# Shaping a minibinder against a DUF4440 domain

The target is a DUF4440 domain-containing protein, or possibly one domain of it. Its binding site combines a largely hydrophobic pocket, lined by helices and strands, with an adjoining sheet surface and several loops. The starting design has 63 residues, forming a long N-terminal loop and two helices.

Target sequence: MTDDERAIRNVVDTWLAASKTGDLDTVLGLMTDDVLFLTPGQAPFGKDAFSKMSGGIKDVHIDGTSDIQEVQVFGEIAYLRNALRIVVTMPDGKVARRSGQTLTILRKEADGKWRVVRDANLVMADNA

Starting binder: SKLSENIENLLYPFGNAYYYEGSDDPDDSIENIRIVADYLAEISDDPELVRRIERRLIEEVLQ

A model of the two together, with the target as the first chain:
């Protein structure tokens, strides 16, 4: 495993851990200023929108697992495909489960850190 | 609003987890794969590899 691949895997681990504790500042630090998030059937949204949406989900418990399927490094750009399973528990006790894959592009920025620059959600509804 | 109407629309912070309203139409997922692949191909030293990755991902969506 190269140093770049290890750093990219650490981005995923840090993002997931920060998400579980609600550490928005850490998550925002893992994306570029020009990041775009892509969801099926929705307009792309950026970092400011991401931050605003995160502020609206207080008291929601999010748990999840990440299983990286492939990583490929192209100099200072990388491609990452990740299989996610998430479980969301609302304050009223309702539970939602989703699973699927994300396709993520990362860029190694001038400070030497890898950050998410594009993220496409291919997550599909659970079969049951 | 979408967020208040459906708990399944809650987003997970990583990888669009903050959005779950999604489309069941595979063409919408394929569109996003192509947007990402076009970005990669523009900056990649190996655009043919990028197109092979793109085709594989599209095949997975279509089954």
């Amino acid at each position: 495993m190269t140093d770049d691949e290890r750093a990219i895997r650490n981005v995923v681990d840090t993002w997931l851990a920060a998400s579980k504790t609600g550490d928005l500042d850490t998550v925002l630090g893992l994306m570029t200023d020009d990041v775009l998030f892509l969801t099926p059937g929705q307009a792309p949204f950026g970092k400011d929108a991401f931050s605003k949406m995160s502020g609206g989900i207080k008291d929601v418990h999010i748990d999840g697992t990440s299983d990286i399927q492939e990583v490929q490094v192209f100099g200072e750009i990388a491609y990452l495909r990740n299989a996610l399973r998430i479980v969301v528990t609302m304050p009223d006790g309702k539970v939602a489960r989703r699973s699927g894959q994300t396709l993520t592009i990362l860029r190694k920025e001038a400070d030497g850190k890898w950050r998410v620059v594009r993220d496409a959600n291919l997550v599909m509804a659970d079969n049951a | 609003s979408k967020l208040s109407e459906n708990i399944e629309n809650l987003l997970y912070p990583f990888g669009n987890a903050y959005y779950y309203e999604g489309s069941d139409d595979p063409d919408d997922s394929i569109e996003n794969i192509r947007i990402v692949a076009d970005y990669l191909a523009e900056i990649s030293d190996d655009p043919e590899l990028v197109r092979r990755i793109e085709r594989r991902l599209i095949e997975e969506v279509l089954q």

Every structure and binding effect described here is a computational prediction, not a measurement. Each step edits the binder and is compared with the baseline, the best design so far.

## The binder's loop and helices

The first step is L10Q/D28I/R56H. L10 grazes target I57, D28 rests on target P40 and G41, and R56 forms a salt bridge with target E70, close to the like charge of target R81. The variant scores below the baseline and cannot be placed reliably. Histidine is mostly uncharged, so losing the salt bridge may contribute.

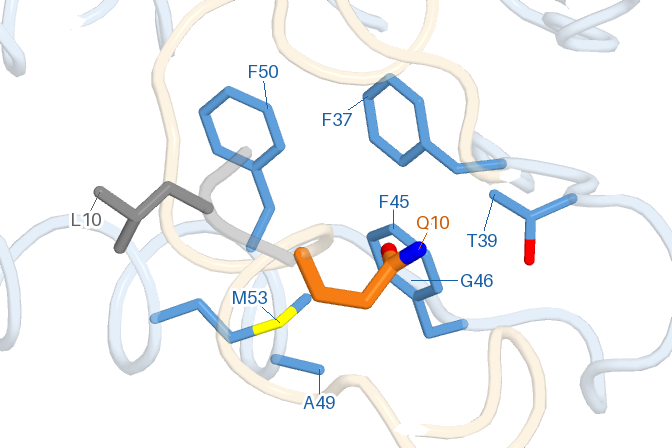
L10Q overlaid on the baseline pose near target F45, F50 and M53, with the old side chain gray, the new one orange and target residues blue. Each close-up shows one of several predicted models, with close polar atoms joined by dashes; the description keeps to bonds found in a majority of the models.

Y19W/I35D/V36R alters residues that contact target T39 and Q42 (Y19), L38 (I35), and L103 and I105 (V36). Predicted binding is reduced, and the pose is uncertain. Two charges on the hydrophobic face of helix 1 are probably costly to bury.

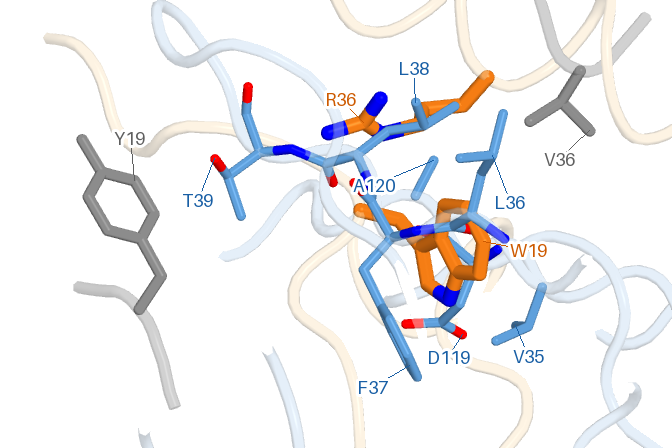
V36R and Y19W overlaid on the baseline pose near target L38, T39 and D119.

In I7M/Y12F/F14Q, I7 only brushes target M90, Y12 lies against target L16, I62 and I86, and F14 meets target V12, W15 and L80. Predicted binding is essentially unchanged, so the baseline stays. In a shifted pose, M7 engages target M90 and R98, F12 contacts target I86 and V88, and Q14 keeps target W15 while hydrogen-bonding to target N82, T102 and T104. These gains may offset lost packing and the broken hydrogen bond from binder N16 to target N121.

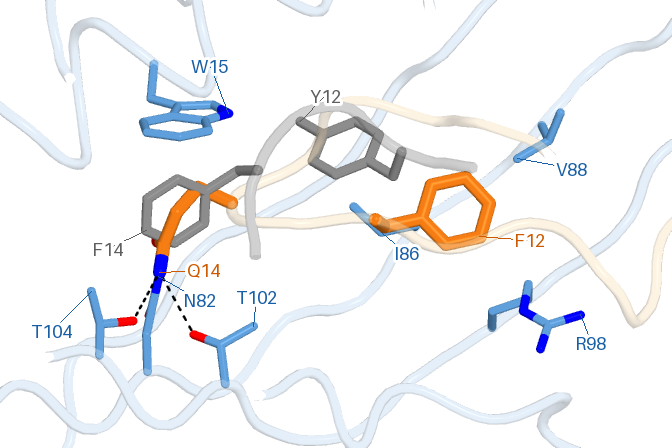
F14Q and Y12F with target W15, N82, I86, V88, T102 and T104.

P13I/F14Y/R56S changes the same phenylalanine, the salt-bridging arginine and a proline that skims target W15, S19 and I62. This design is predicted to bind more weakly, with no dependable pose. Serine cannot replace the charge, and removing proline may loosen the loop.

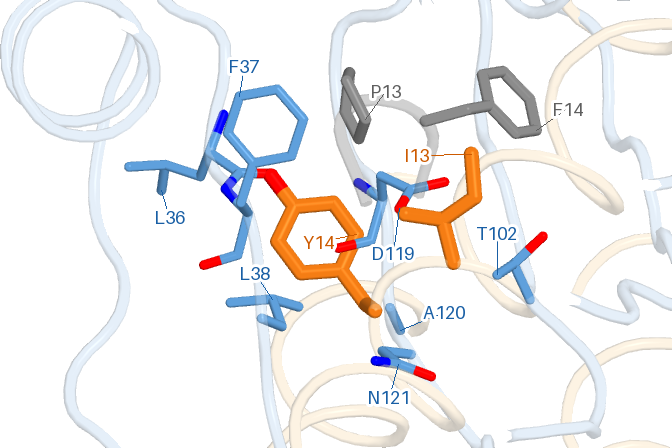
F14Y and P13I overlaid on the baseline pose near target T102, D119 and N121.

Y19I/S23A/R56Q replaces the residues facing target T39 and Q42, P40, and E70, respectively. The combination is predicted to be damaging and leaves the placement in doubt. Again, the missing positive charge at 56 is a possible cause.

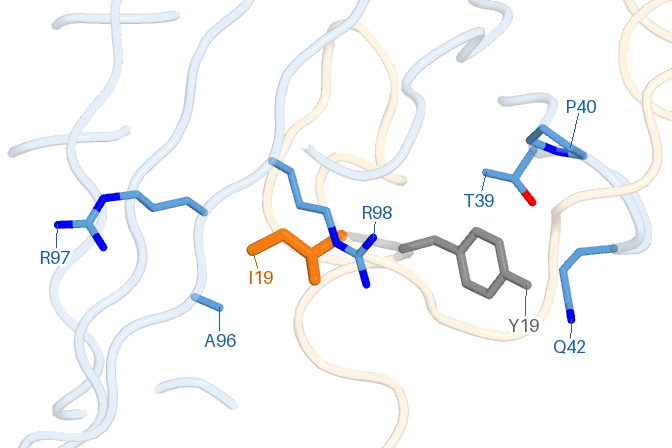
Y19I overlaid on the baseline pose near target T39, Q42 and R98.

Next comes K2E/Y20I/I35A. K2 has no lasting contact, Y20 grazes target R98, and I35 sits on target L38. The edits are predicted to be tolerated but are not kept. E2 remains free, I20 reaches target T39 and Q42, A35 nearly loses target L38, and binder N16 loses its bond to target N121. New loop packing may balance these losses.

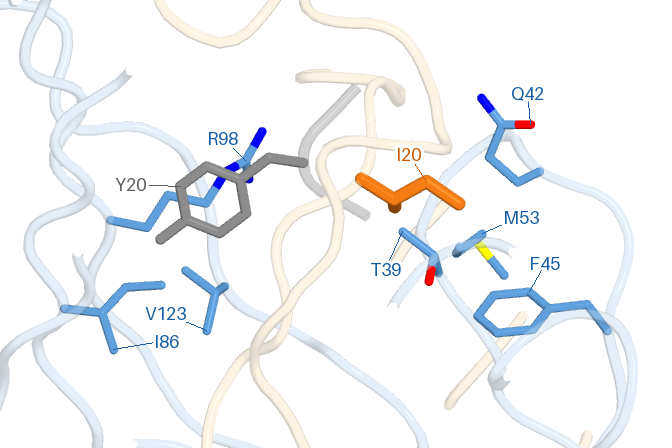
Y20I with target T39, Q42 and R98.

## Contacts around target M53, N121 and L122

Before L11H/N16R/I33E, L11 contacts target M53, the N16 backbone bonds to target N121, and I33 covers target L122. The variant scores below the baseline and has no trustworthy pose. Polar groups probably suit the methionine and leucine poorly, and arginine may crowd the loop.

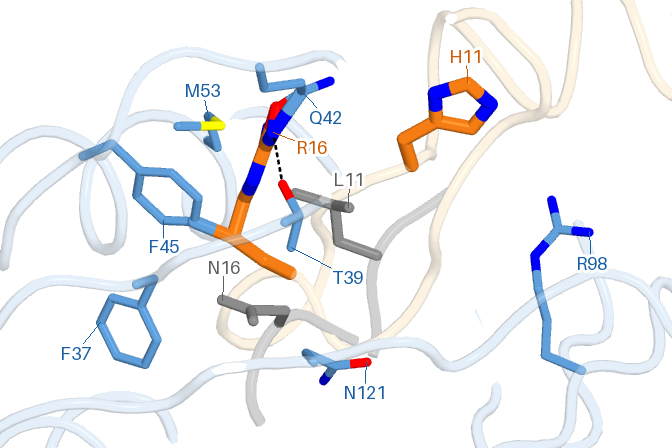
N16R and L11H near target M53, R98 and N121.

K2I/S29T/I33K edits the free K2, the I33 on target L122, and S29, which lightly touches target P40 and L122. Predicted binding falls, again without a settled pose. Both charges tried at 33 accompany a loss, suggesting that this position prefers a nonpolar residue.

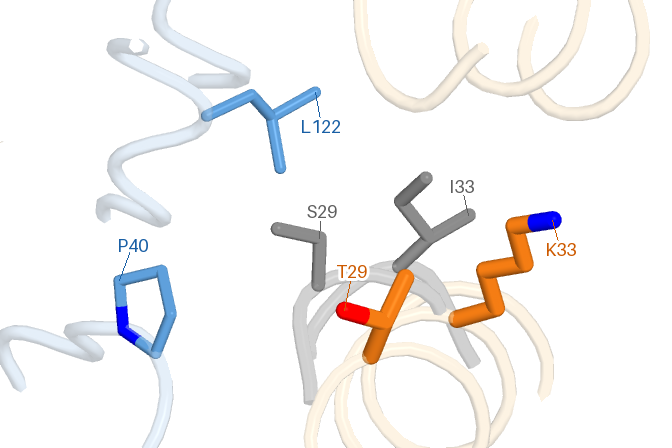
S29T and I33K overlaid on the baseline pose beside target P40 and L122.

## The pocket and the sheet surface

L10V/F14P/N32T involves L10 near target I57, F14 by target W15, and N32, which contacts target L38 and hydrogen-bonds to the target's T39 backbone. The design is predicted to bind more tightly and becomes the baseline. V10 meets target M53, while P14 retains target W15 and makes a backbone hydrogen bond to target N82. T32 fits among target L38, P40, A120 and L122, although binder V36 leaves target L103. A stiffer loop and threonine's broader packing could both help.

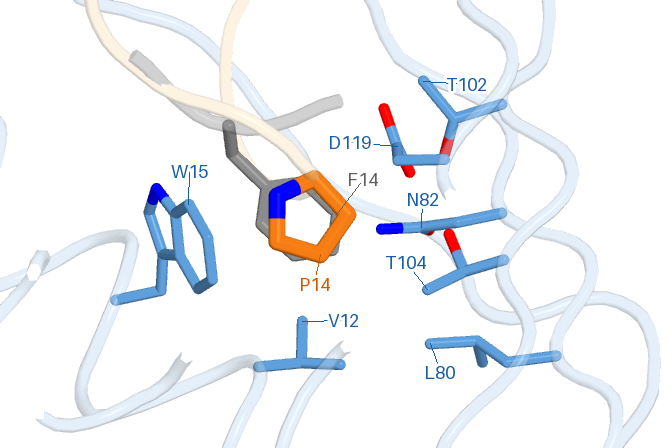
F14P with target V12, W15, L80 and N82.

Y12M/Y39V/R56K acts on Y12, now against target S19 and I62; Y39, spanning target I105, V117 and R118; and R56, paired with target E70. Predicted binding is reduced. M12 only skims target F50 and N121, V39 keeps just target I105, and K56 hardly reaches target E70. Binder V61 gains target L122, apparently too little to repay the lost rings and salt bridge.

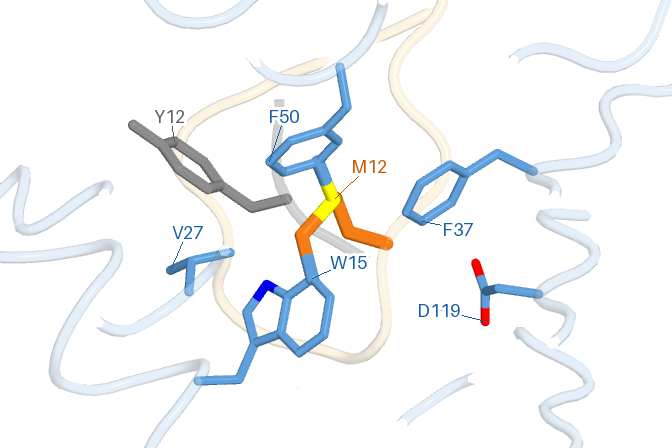
Y12M near target W15, F37 and F50, with the old binder overlaid on the new pose.

For L11F/Y19L/L40R, L11 lies on target S54 and I62, Y19 brushes target F45 and N121, and L40 nestles among target F74, Y79 and I105. The result scores below the baseline, and its position is unresolved. Arginine is probably a poor match for that hydrophobic cluster.

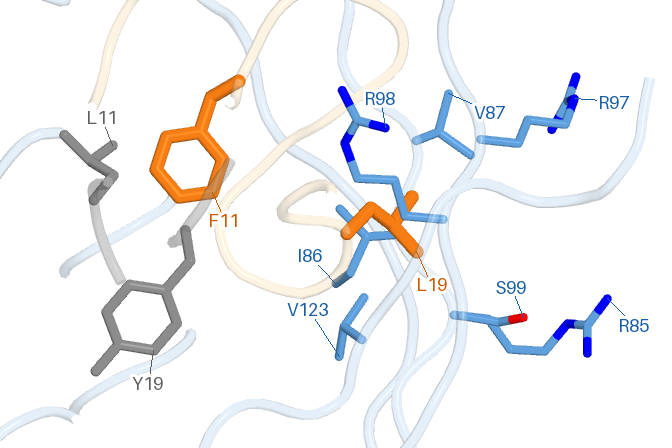
L11F and Y19L overlaid on the baseline pose near target I86, R98 and V123.

Y18P/G22P replaces a tyrosine that contacts target F37, F45, D119 and N121 and bonds to the D119 backbone, along with a glycine grazing target T39, P40 and Q42. Predicted binding is improved, and both edits are carried forward. The pose shifts: P18 has no consistent partner, P22 meets target M124, and binder L11 gains target S19. The contacts do not explain the gain, though prolines may preorganize the loop.

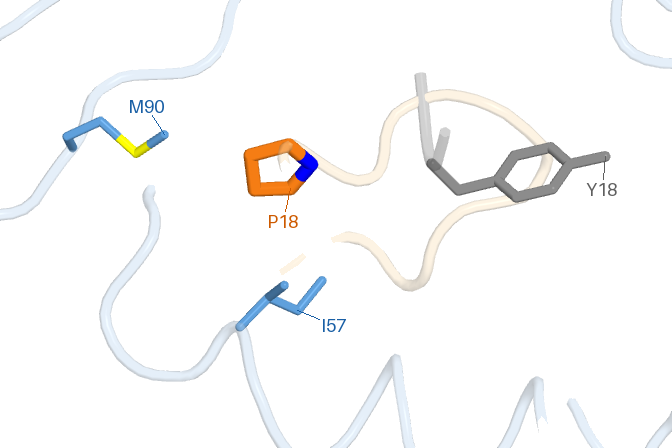
Y18P with target I57 and M90, the old binder overlaid on the new pose.

## The loop and the face of helix 1

In P13F/V36I, the old residues rest on target I57 and I105, respectively. The variant scores level with the baseline and is set aside. As the pose moves, F13 meets target I62, and I36 adds target L103, R118, D119 and A120. Binder L11 loses target I62, so packing may simply be redistributed.

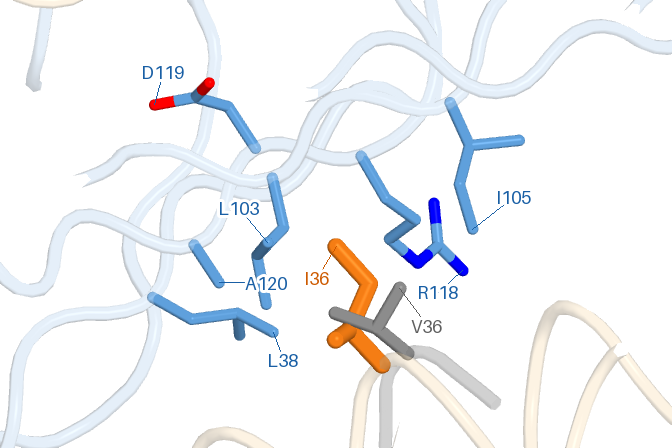
V36I with target L103, I105, R118, D119 and A120.

S29T/T32D changes a serine lightly touching target P40, L122 and M124, and the threonine held by target L38, A120 and L122. The pair is predicted to be damaging. In the altered pose, T29 contacts target L122, D32 retains only target L38, and binder L11 loses target S19 and I62. A carboxylate likely fits this nonpolar niche poorly.

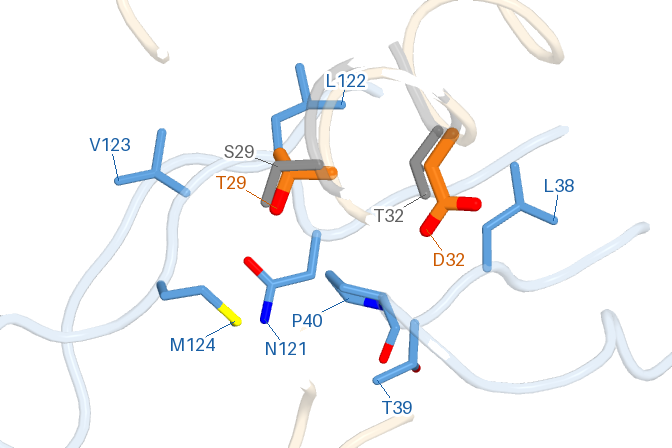
T32D and S29T with target L38, P40, L122 and M124.

P13F/S29T/I43H edits the proline on target I57, the serine near target L122, and I43, which rests on target I77. This design is predicted to bind far more tightly and becomes the baseline. F13 contacts target I86 and makes a backbone hydrogen bond to target W15, while H43 keeps target I77. With the pose shifted, T29 takes over target L122 from binder T32 and I33, and binder I7, E8 and P22 gain target I57, M90 and T39, respectively. P13F and S29T brought no gain in earlier combinations and I43H is never tested alone, so the benefit may depend on their jointly reseating the binder.

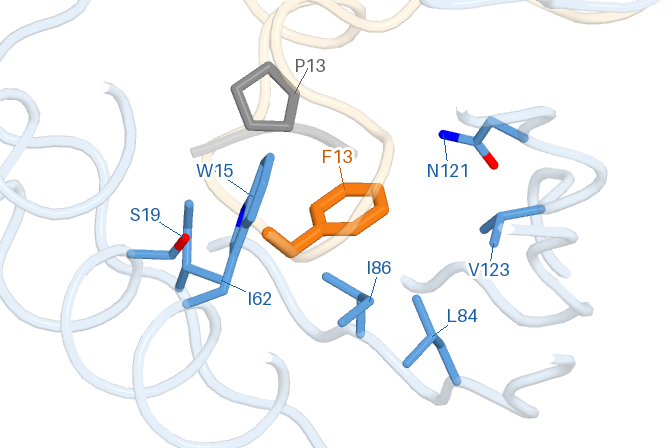
P13F with target W15, I62, L84 and I86, the old binder overlaid on the new pose.

## Contacts around the rim of the site

E8D/Y19D/Y20Q shortens residues touching target M90 (E8), R98 (Y19), and Q42 and M53 (Y20). Predicted binding is about the same, and the baseline stands. The pose shifts, D8 disengages, and D19 just reaches target Q42. Binder I7, Y12 and F13 also lose contacts. Hydrogen bonds from Q20 to target T39 and from binder E21 to the target's A125 backbone may compensate.

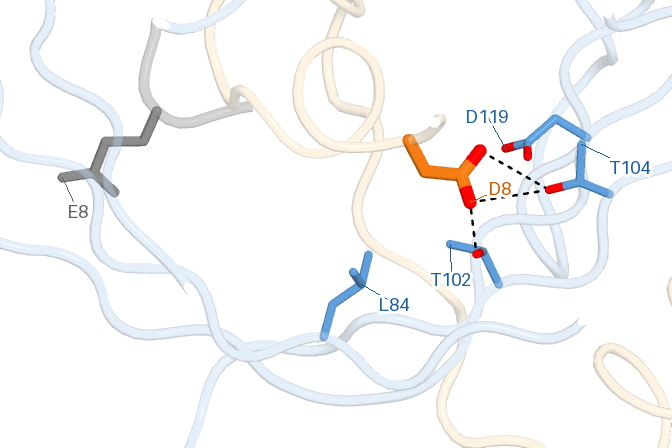
E8D with target L84, T102, T104 and D119, the old binder overlaid on the new pose.

F13I/D28F/L49Y changes F13 by target W15 and I86, D28 on target P40 and G41, and L49 on target Q72 and F74. The edits are predicted to be neutral and are not retained. F28 and Y49 keep the same partners, while I13 only grazes target I62 and I86. Binder I7, E8 and T32 lose contacts as the pose moves, perhaps offset by binder D45 bonding to the target's G75 backbone and binder I53 meeting target F74.

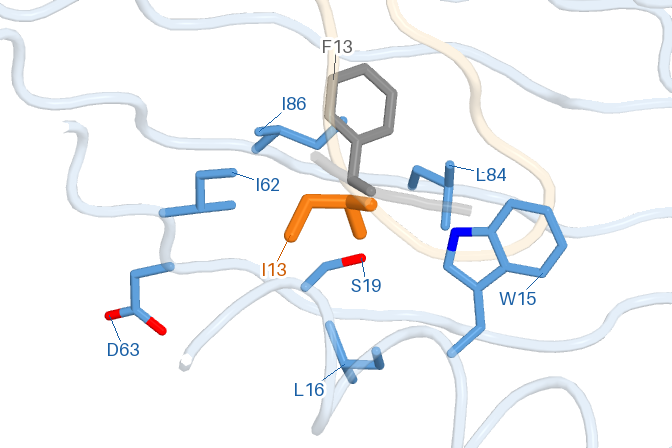
F13I with target W15, L16, I62 and I86.

## What the target asks of a binder

The best design carries L10V/P13F/F14P/Y18P/G22P/S29T/N32T/I43H. It scores far above the starting design, and its modelled interface is confident.

Final binder: SKLSENIENVLYFPGNAPYYEPSDDPDDTIETIRIVADYLAEHSDDPELVRRIERRLIEEVLQ

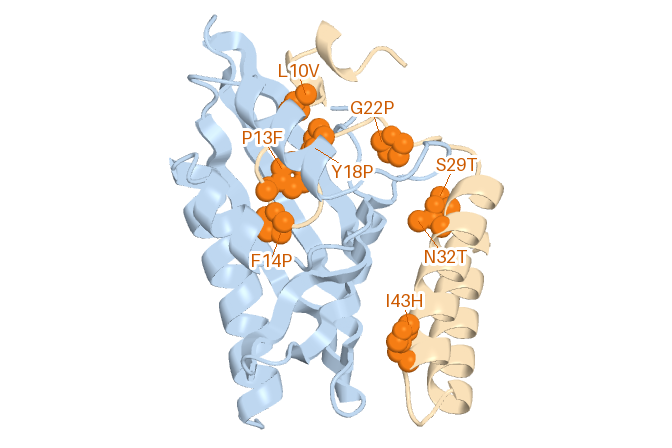
The final complex, with the target pale blue, the binder pale orange and side chains that differ from the start as orange spheres.

Because edits come in groups, preferences at single positions remain inferences. The predictions favor a proline-rich loop that packs into the pocket. Binder Y12 lies against target S19, I57 and I62, with F13 on target I86, P14 on target W15 and L16, and P18 now on target F50 and M53. Binder P22 and S23 hold the loop around target P40.

On the helices, the predictions favor compact threonines at 29 and 32, beside target L122 and A120, respectively. Hydrophobic V36, Y39 and L40 cover target I105 and its neighbors, H43 sits on target I77, and arginine at 56 pairs with target E70.

Variants that put charges at binder 32, 33, 36 or 40, or replace R56, even with lysine, all score below their baselines, making these the changes to avoid. Binder positions 2, 8, 20 and 49 appear more permissive.